Side-chain substitutions in a minibinder against CyaY

The surface covered by the binder was a sheet of beta strands, with adjoining loops and part of a helix, on the bacterial iron-sulfur cluster assembly protein CyaY. All structures and effects on binding described here were computed, not measured.

Target sequence: MNSHALDDSRYHTLADATFARIEQRLDDADLDFEVSGGVLTIEMDDGSKIILNRQPPVHEIWLAAKSGGFHFAWDGERWFSKRESASLDELLHRCIRLQGGPELGAP

Starting binder sequence: NSINFRKYRGPDKIEDMSREEKIKLIKFLLEVIGDLIVAYKRDGFEDDLEDIISLSKIAIELIENL

Predicted starting complex, target first:
Amino acid sequence: MNSHALDDSRYHTLADATFARIEQRLDDADLDFEVSGGVLTIEMDDGSKIILNRQPPVHEIWLAAKSGGFHFAWDGERWFSKRESASLDELLHRCIRLQGGPELGAP
Amino acid sequence: NSINFRKYRGPDKIEDMSREEKIKLIKFLLEVIGDLIVAYKRDGFEDDLEDIISLSKIAIELIENL
């Protein structure tokens, strides 16, 4: 056995819990958002968006923002981007701030 | 607050999203992709190319389900 990847069921459980937690953080920060088709879309005051999307075939969560597209894999503890050396929560907060949004509460 | 535009929950699957919801997202994604293409051609950073590809895949899925 040479694979340590998440199975599909565990991926969906983790991703669903993560999206629910992020939705609560956004609501606590008075940000407008939509959840449709498995896509979470944050509506920024400047007319821009931030999008979180599930990517089940690769067991990832993807973030789309004005600054770029970011990929996160579960590392056993958190959703992490090796390229950015940052967690999903850190990058999401950074993208929100860059697009004129508020401080978020601690994750 | 019986109507709360601060959050909206549509259908669970992309194919069941309204046409207008999909088009809104497609337009935003293409705008960001365009900006990334300009940056990539200027600077040649592979991270921008990775971002272009990732965002394009999301946009294609939405278009396929219009």

The 66-residue binder laid a loop along the target strand containing Phe33 and Val35, joining it through backbone hydrogen bonds, and rested two helices on the sheet. Each candidate carried one substitution in the template, the best design up to that point.

The first candidate had serine in place of Phe45, a loop residue with no persistent target contact. Set against the template, it showed far superior predicted binding, and the serine was kept. Ser45 made no persistent contact either, so the contacts did not explain the gain.

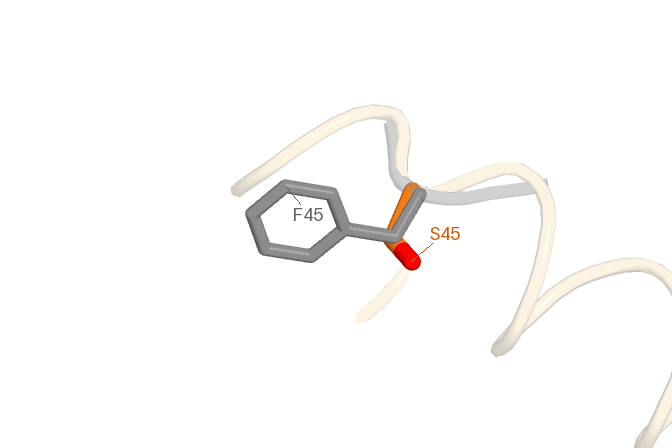
Serine (orange) in place of binder Phe45 (gray), with no target residue (blue in other close-ups) near enough to draw. In every panel, a dashed line is a polar contact in that particular model; the text goes by what most predictions agree on, which may be fewer bonds.

Alanine was tried in place of Tyr8, a loop residue that lay against target Glu34 and shared a backbone hydrogen bond with target Val35. The modelled binding was much weaker than the template's. Alanine preserved both contacts, but the binder shifted and its Lys57 left target Trp62. The aromatic ring may have helped to seat the whole binder.

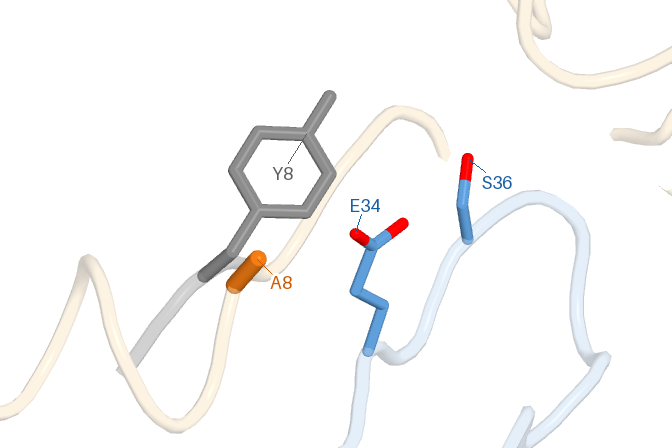
Alanine in place of binder Tyr8, with target Glu34 and Ser36.

Asparagine was put in place of Asp47, a second-helix residue that formed a salt bridge with target Arg83 but also lay near target Glu84. The prediction was an improved binder, which became the template. Asn47 still rested against Arg83, suggesting that relief from repulsion by Glu84 outweighed the lost salt bridge.

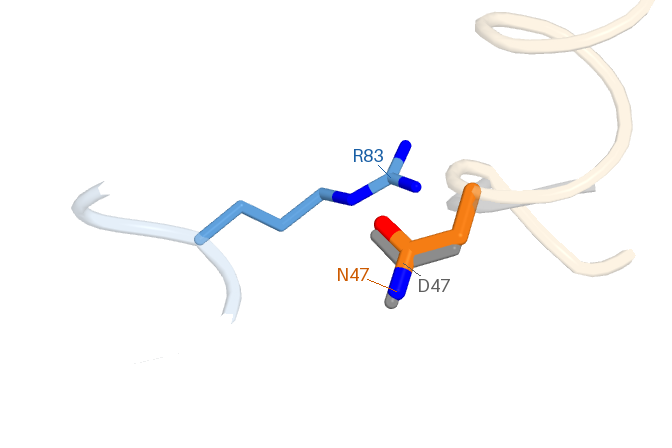
Asparagine in place of binder Asp47, with target Arg83.

Farther along that helix, asparagine went in place of Ser54, which touched target Trp62 and hydrogen-bonded to target His71. Compared with the template, this candidate was predicted to bind far less well. Asn54 left both rings and bonded to the backbone of target Gly69, while binder Glu50 bonded to His71. The small serine probably fitted better beside the rings.

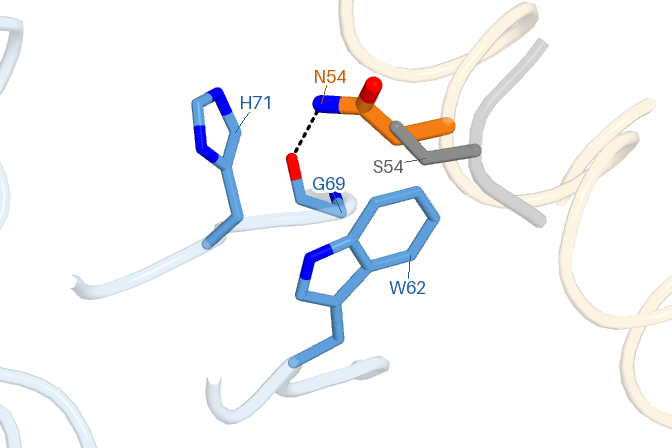
Asparagine in place of binder Ser54, with target Trp62, Gly69 and His71.

The next candidate had tryptophan in place of Asn47, the neighbor of target Arg83. Its computed binding was weaker than the template's. Tryptophan also lay against Arg83 but found no additional partner, so its bulk apparently suited this charged patch less than a compact amide did.

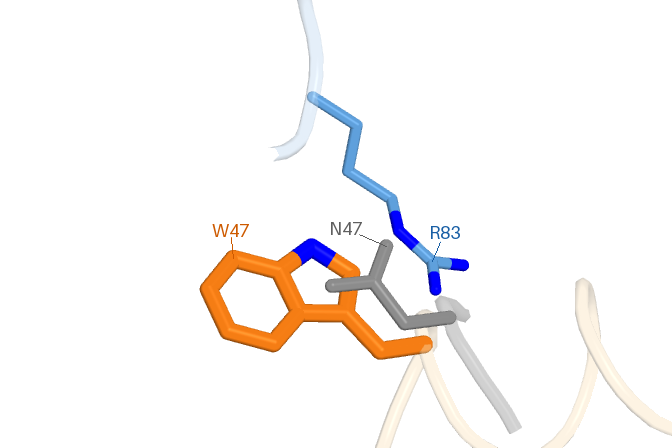
Tryptophan in place of binder Asn47, with target Arg83.

Threonine was tried in place of Arg9, a loop residue that touched target Val35 and formed a salt bridge with target Glu23. The predicted result was a severely impaired binder, which could not be placed reliably on the target. Short, neutral threonine presumably lacked the reach and charge to engage Glu23.

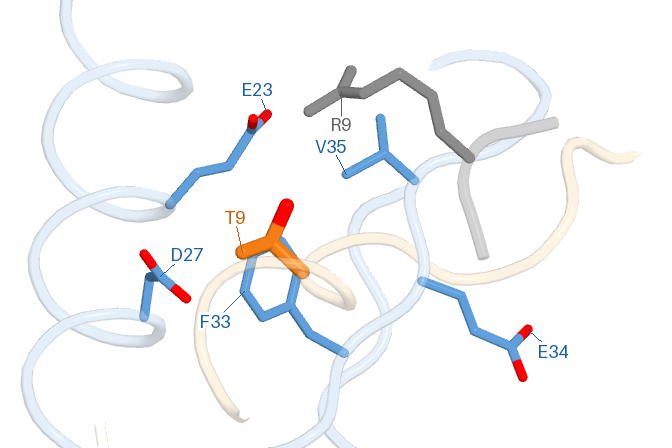
Threonine in place of binder Arg9, overlaid on the template's pose, with target Glu23, Asp27 and Val35 among the residues drawn.

Isoleucine was put in place of Glu50, which formed a salt bridge from the second helix to target Arg83. Against the template, its predicted binding proved inferior. Ile50 only grazed Arg83, and the missing charge pair was the likely cost.

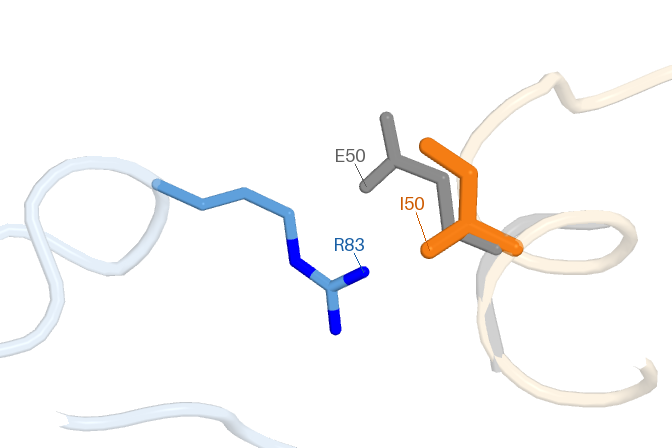
Isoleucine in place of binder Glu50, with target Arg83.

In the first helix, tyrosine went in place of Val32, which contacted target Lys66. The modelled association was much weaker than the template's, and no dependable arrangement of the complex emerged. The large ring may have lacked room between the helix and the target.

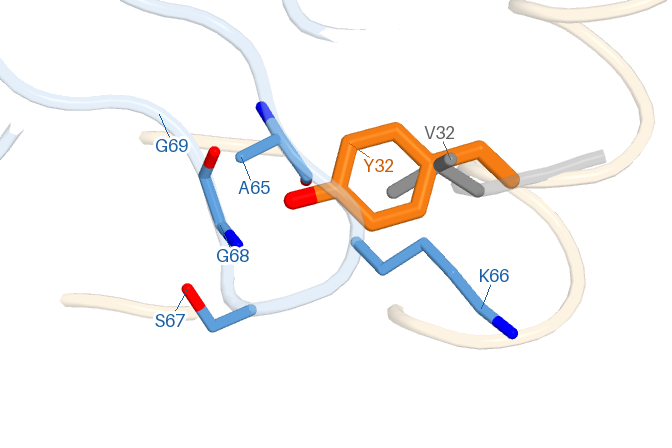
Tyrosine in place of binder Val32, overlaid on the template's pose, with target Ala65 through Gly69.

Another candidate carried lysine in place of Glu50, the salt-bridge partner of target Arg83. The computed verdict was a greatly impaired binder. Its position on the target was uncertain, but exchanging attraction to Arg83 for repulsion was a plausible cause.

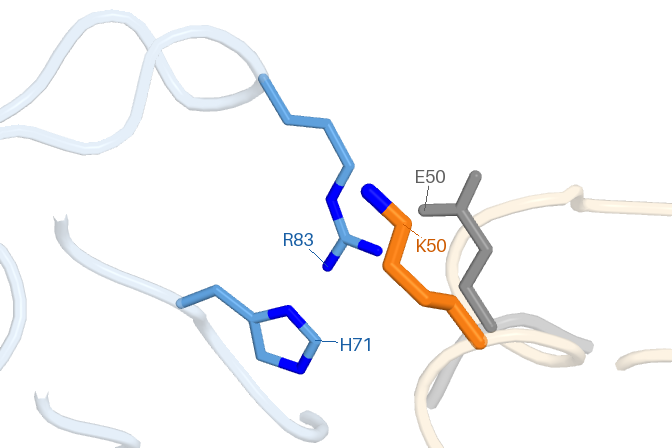
Lysine in place of binder Glu50, overlaid on the template's pose, with target His71 and Arg83.

Arginine was then tried in place of the same Glu50, opposite target Arg83. Predicted binding fell far below that of the template, and Arg50 scarcely met Arg83. Both positive residues had fared worse than neutral isoleucine, consistent with one penalty for losing the salt bridge and another for bringing like charges together.

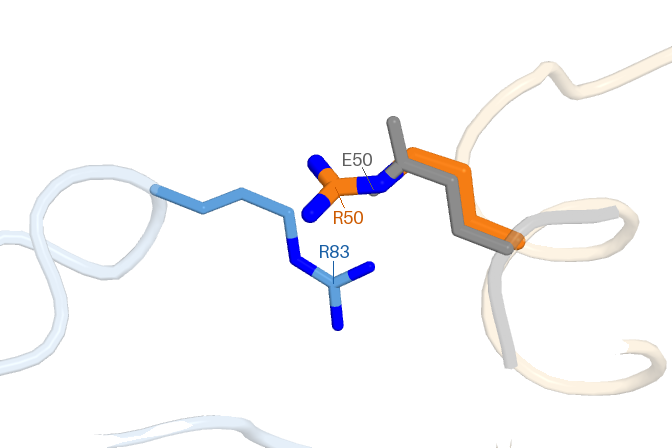
Arginine in place of binder Glu50, with target Arg83.

Aspartate was put in place of Phe28, a first-helix residue lying against target Ser48, Lys49, Ile51 and Lys66. The modelled binding was much stronger, and this candidate became the template. The binder shifted, with Asp28 touching target Thr41 and forming a salt bridge to Lys49. Binder Lys24 gained salt bridges to target Glu34 and Glu43, while binder Glu21 lost both its unfavorable proximity to Glu34 and its hydrogen bond to target Ser36. The new charge pairs apparently outweighed the accompanying repulsions, with Asp28 near those two target glutamates and Lys24 near Lys49.

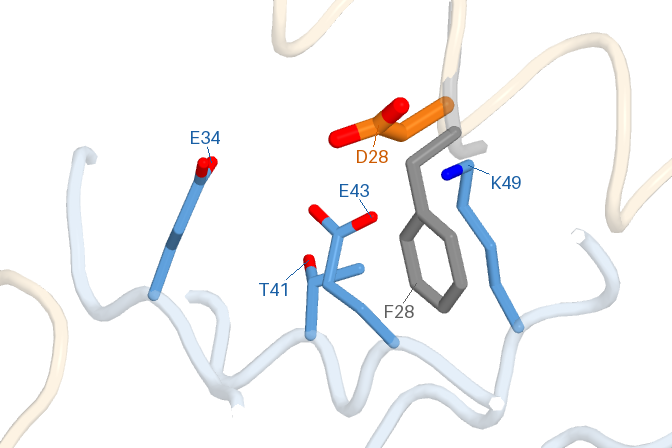
Aspartate in place of binder Phe28, the old binder overlaid on the new pose, with target Glu34, Thr41, Glu43 and Lys49.

Serine went in place of Asp48, a second-helix residue that touched target Gly68 and hydrogen-bonded to the backbone of target Gly69. The prediction was a roughly equivalent binder, and the template stood. Ser48 kept the hydrogen bond, and binder Lys7 gained a salt bridge to target Asp27. A negative charge at position 48 therefore seemed dispensable.

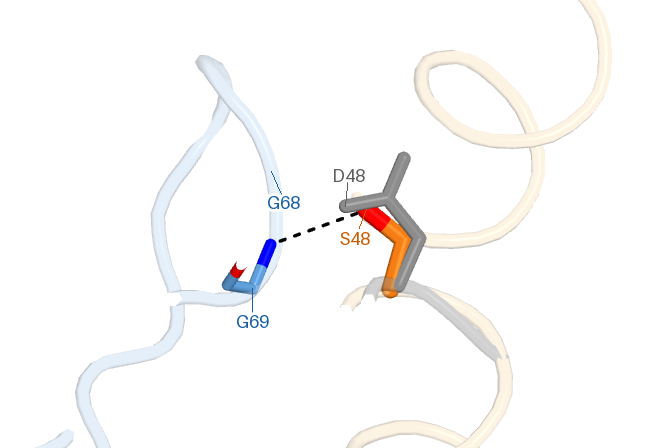
Serine in place of binder Asp48, with target Gly68 and Gly69.

In the same helix, tyrosine was tried in place of Leu55, which rested on target Ile51. Set beside the template, it showed inferior predicted binding. Tyr55 retained Ile51, reached target Ala64 and hydrogen-bonded to target Asn53, and the binder's loop gained contacts too. However, binder Val32, Asp51 and Ser54 lost their packing against target Ala64, Gly69 and Trp62, respectively. The larger ring may have wedged its neighbors off the sheet.

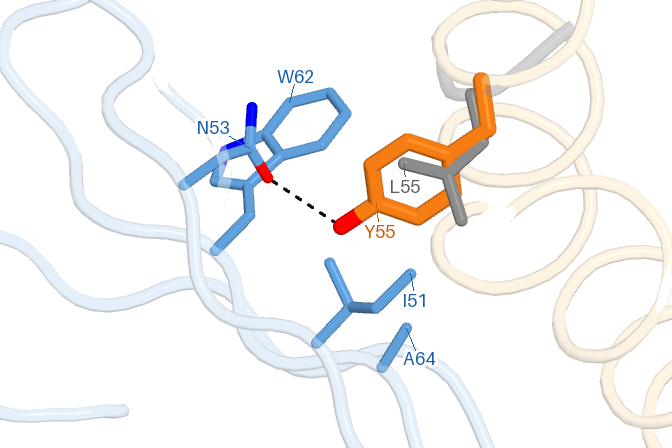
Tyrosine in place of binder Leu55, with target Ile51, Asn53, Trp62 and Ala64.

Arginine was put in place of Ile14, a loop residue that only brushed target Gly37. Computed binding was about as strong as in the template, which was retained. Arg14 hydrogen-bonded to the backbone of Gly37, while binder Arg6 gained a backbone bond to target Phe33 and binder Lys7 paired with target Asp27. The contacts did not reveal why these additions brought no benefit.

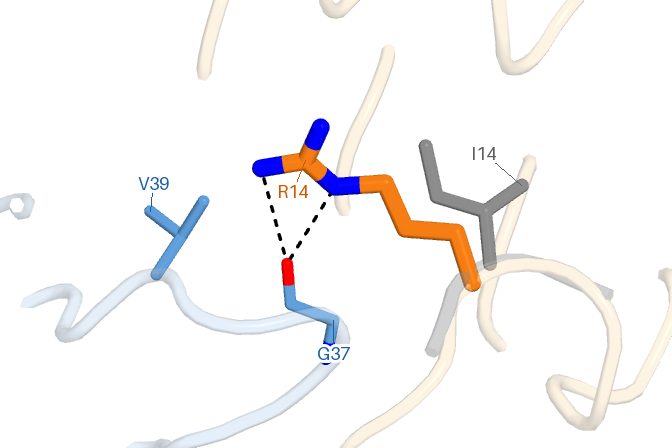
Arginine in place of binder Ile14, with target Gly37 and Val39.

Asparagine went in place of Asp51, a second-helix residue that touched target Gly69 and hydrogen-bonded to target His71. The modelled verdict was a comparable binder, and the substitution was not adopted. Asn51 kept both contacts, touched target Trp62 and bonded to the backbone of target Leu63, while binder Lys7 again paired with target Asp27. Hydrogen bonding probably mattered more here than charge.

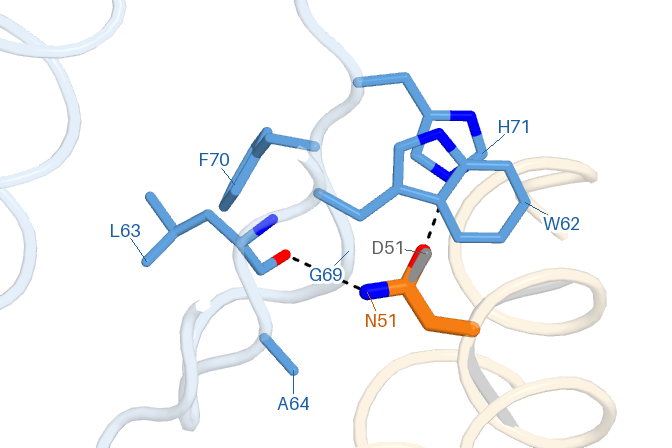
Asparagine in place of binder Asp51, with target residues including Trp62, Leu63, Gly69 and His71.

Alanine was tried in place of Lys24, the first-helix residue that bridged target Glu34 and Glu43 near target Lys49. Its predicted binding was essentially indistinguishable from the template's, and lysine stayed. Ala24 had no lasting target contact. Relief from repulsion by Lys49 may have offset the lost salt bridges, which now seemed unlikely to have been the main source of the gain with binder Asp28.

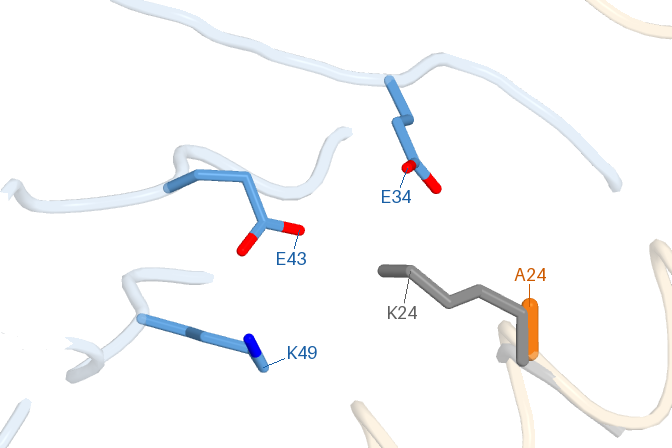
Alanine in place of binder Lys24, with target Glu34, Glu43 and Lys49.

The best design thus carried aspartate in place of Phe28, serine in place of Phe45 and asparagine in place of Asp47. Its interface was modelled with confidence, and its predicted binding far surpassed that of the starting binder.

Final binder sequence: NSINFRKYRGPDKIEDMSREEKIKLIKDLLEVIGDLIVAYKRDGSENDLEDIISLSKIAIELIENL

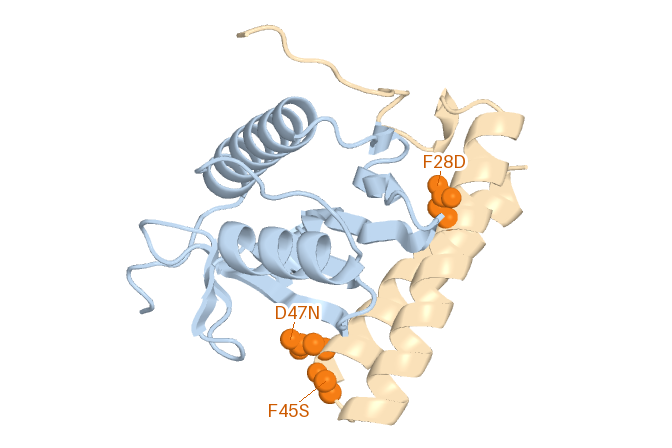
The final complex, with the target pale blue, the binder pale orange and the substituted side chains as orange spheres.

Overall, the predictions favored a binder loop paired with the target backbone from Phe33 to Gly38, with an aromatic residue at binder position 8 and a long, positive one at 9 to reach target Glu23. On the helices they favored aspartate at 28 facing target Lys49, a compact neutral amide at 47, glutamate at 50 near target His71 and Arg83, and a small hydroxyl side chain at 54 beside target Trp62. Moderately sized aliphatic residues suited binder positions 32 and 55, over target Ile51. Serine was preferred at binder position 45 without an evident contact, while positions 14, 24, 48 and 51 tolerated the substitutions tried. The predictions disfavored shortening binder residues 8 and 9, enlarging 54, placing bulky rings at 32, 47 or 55, and removing or especially reversing the negative charge at 50.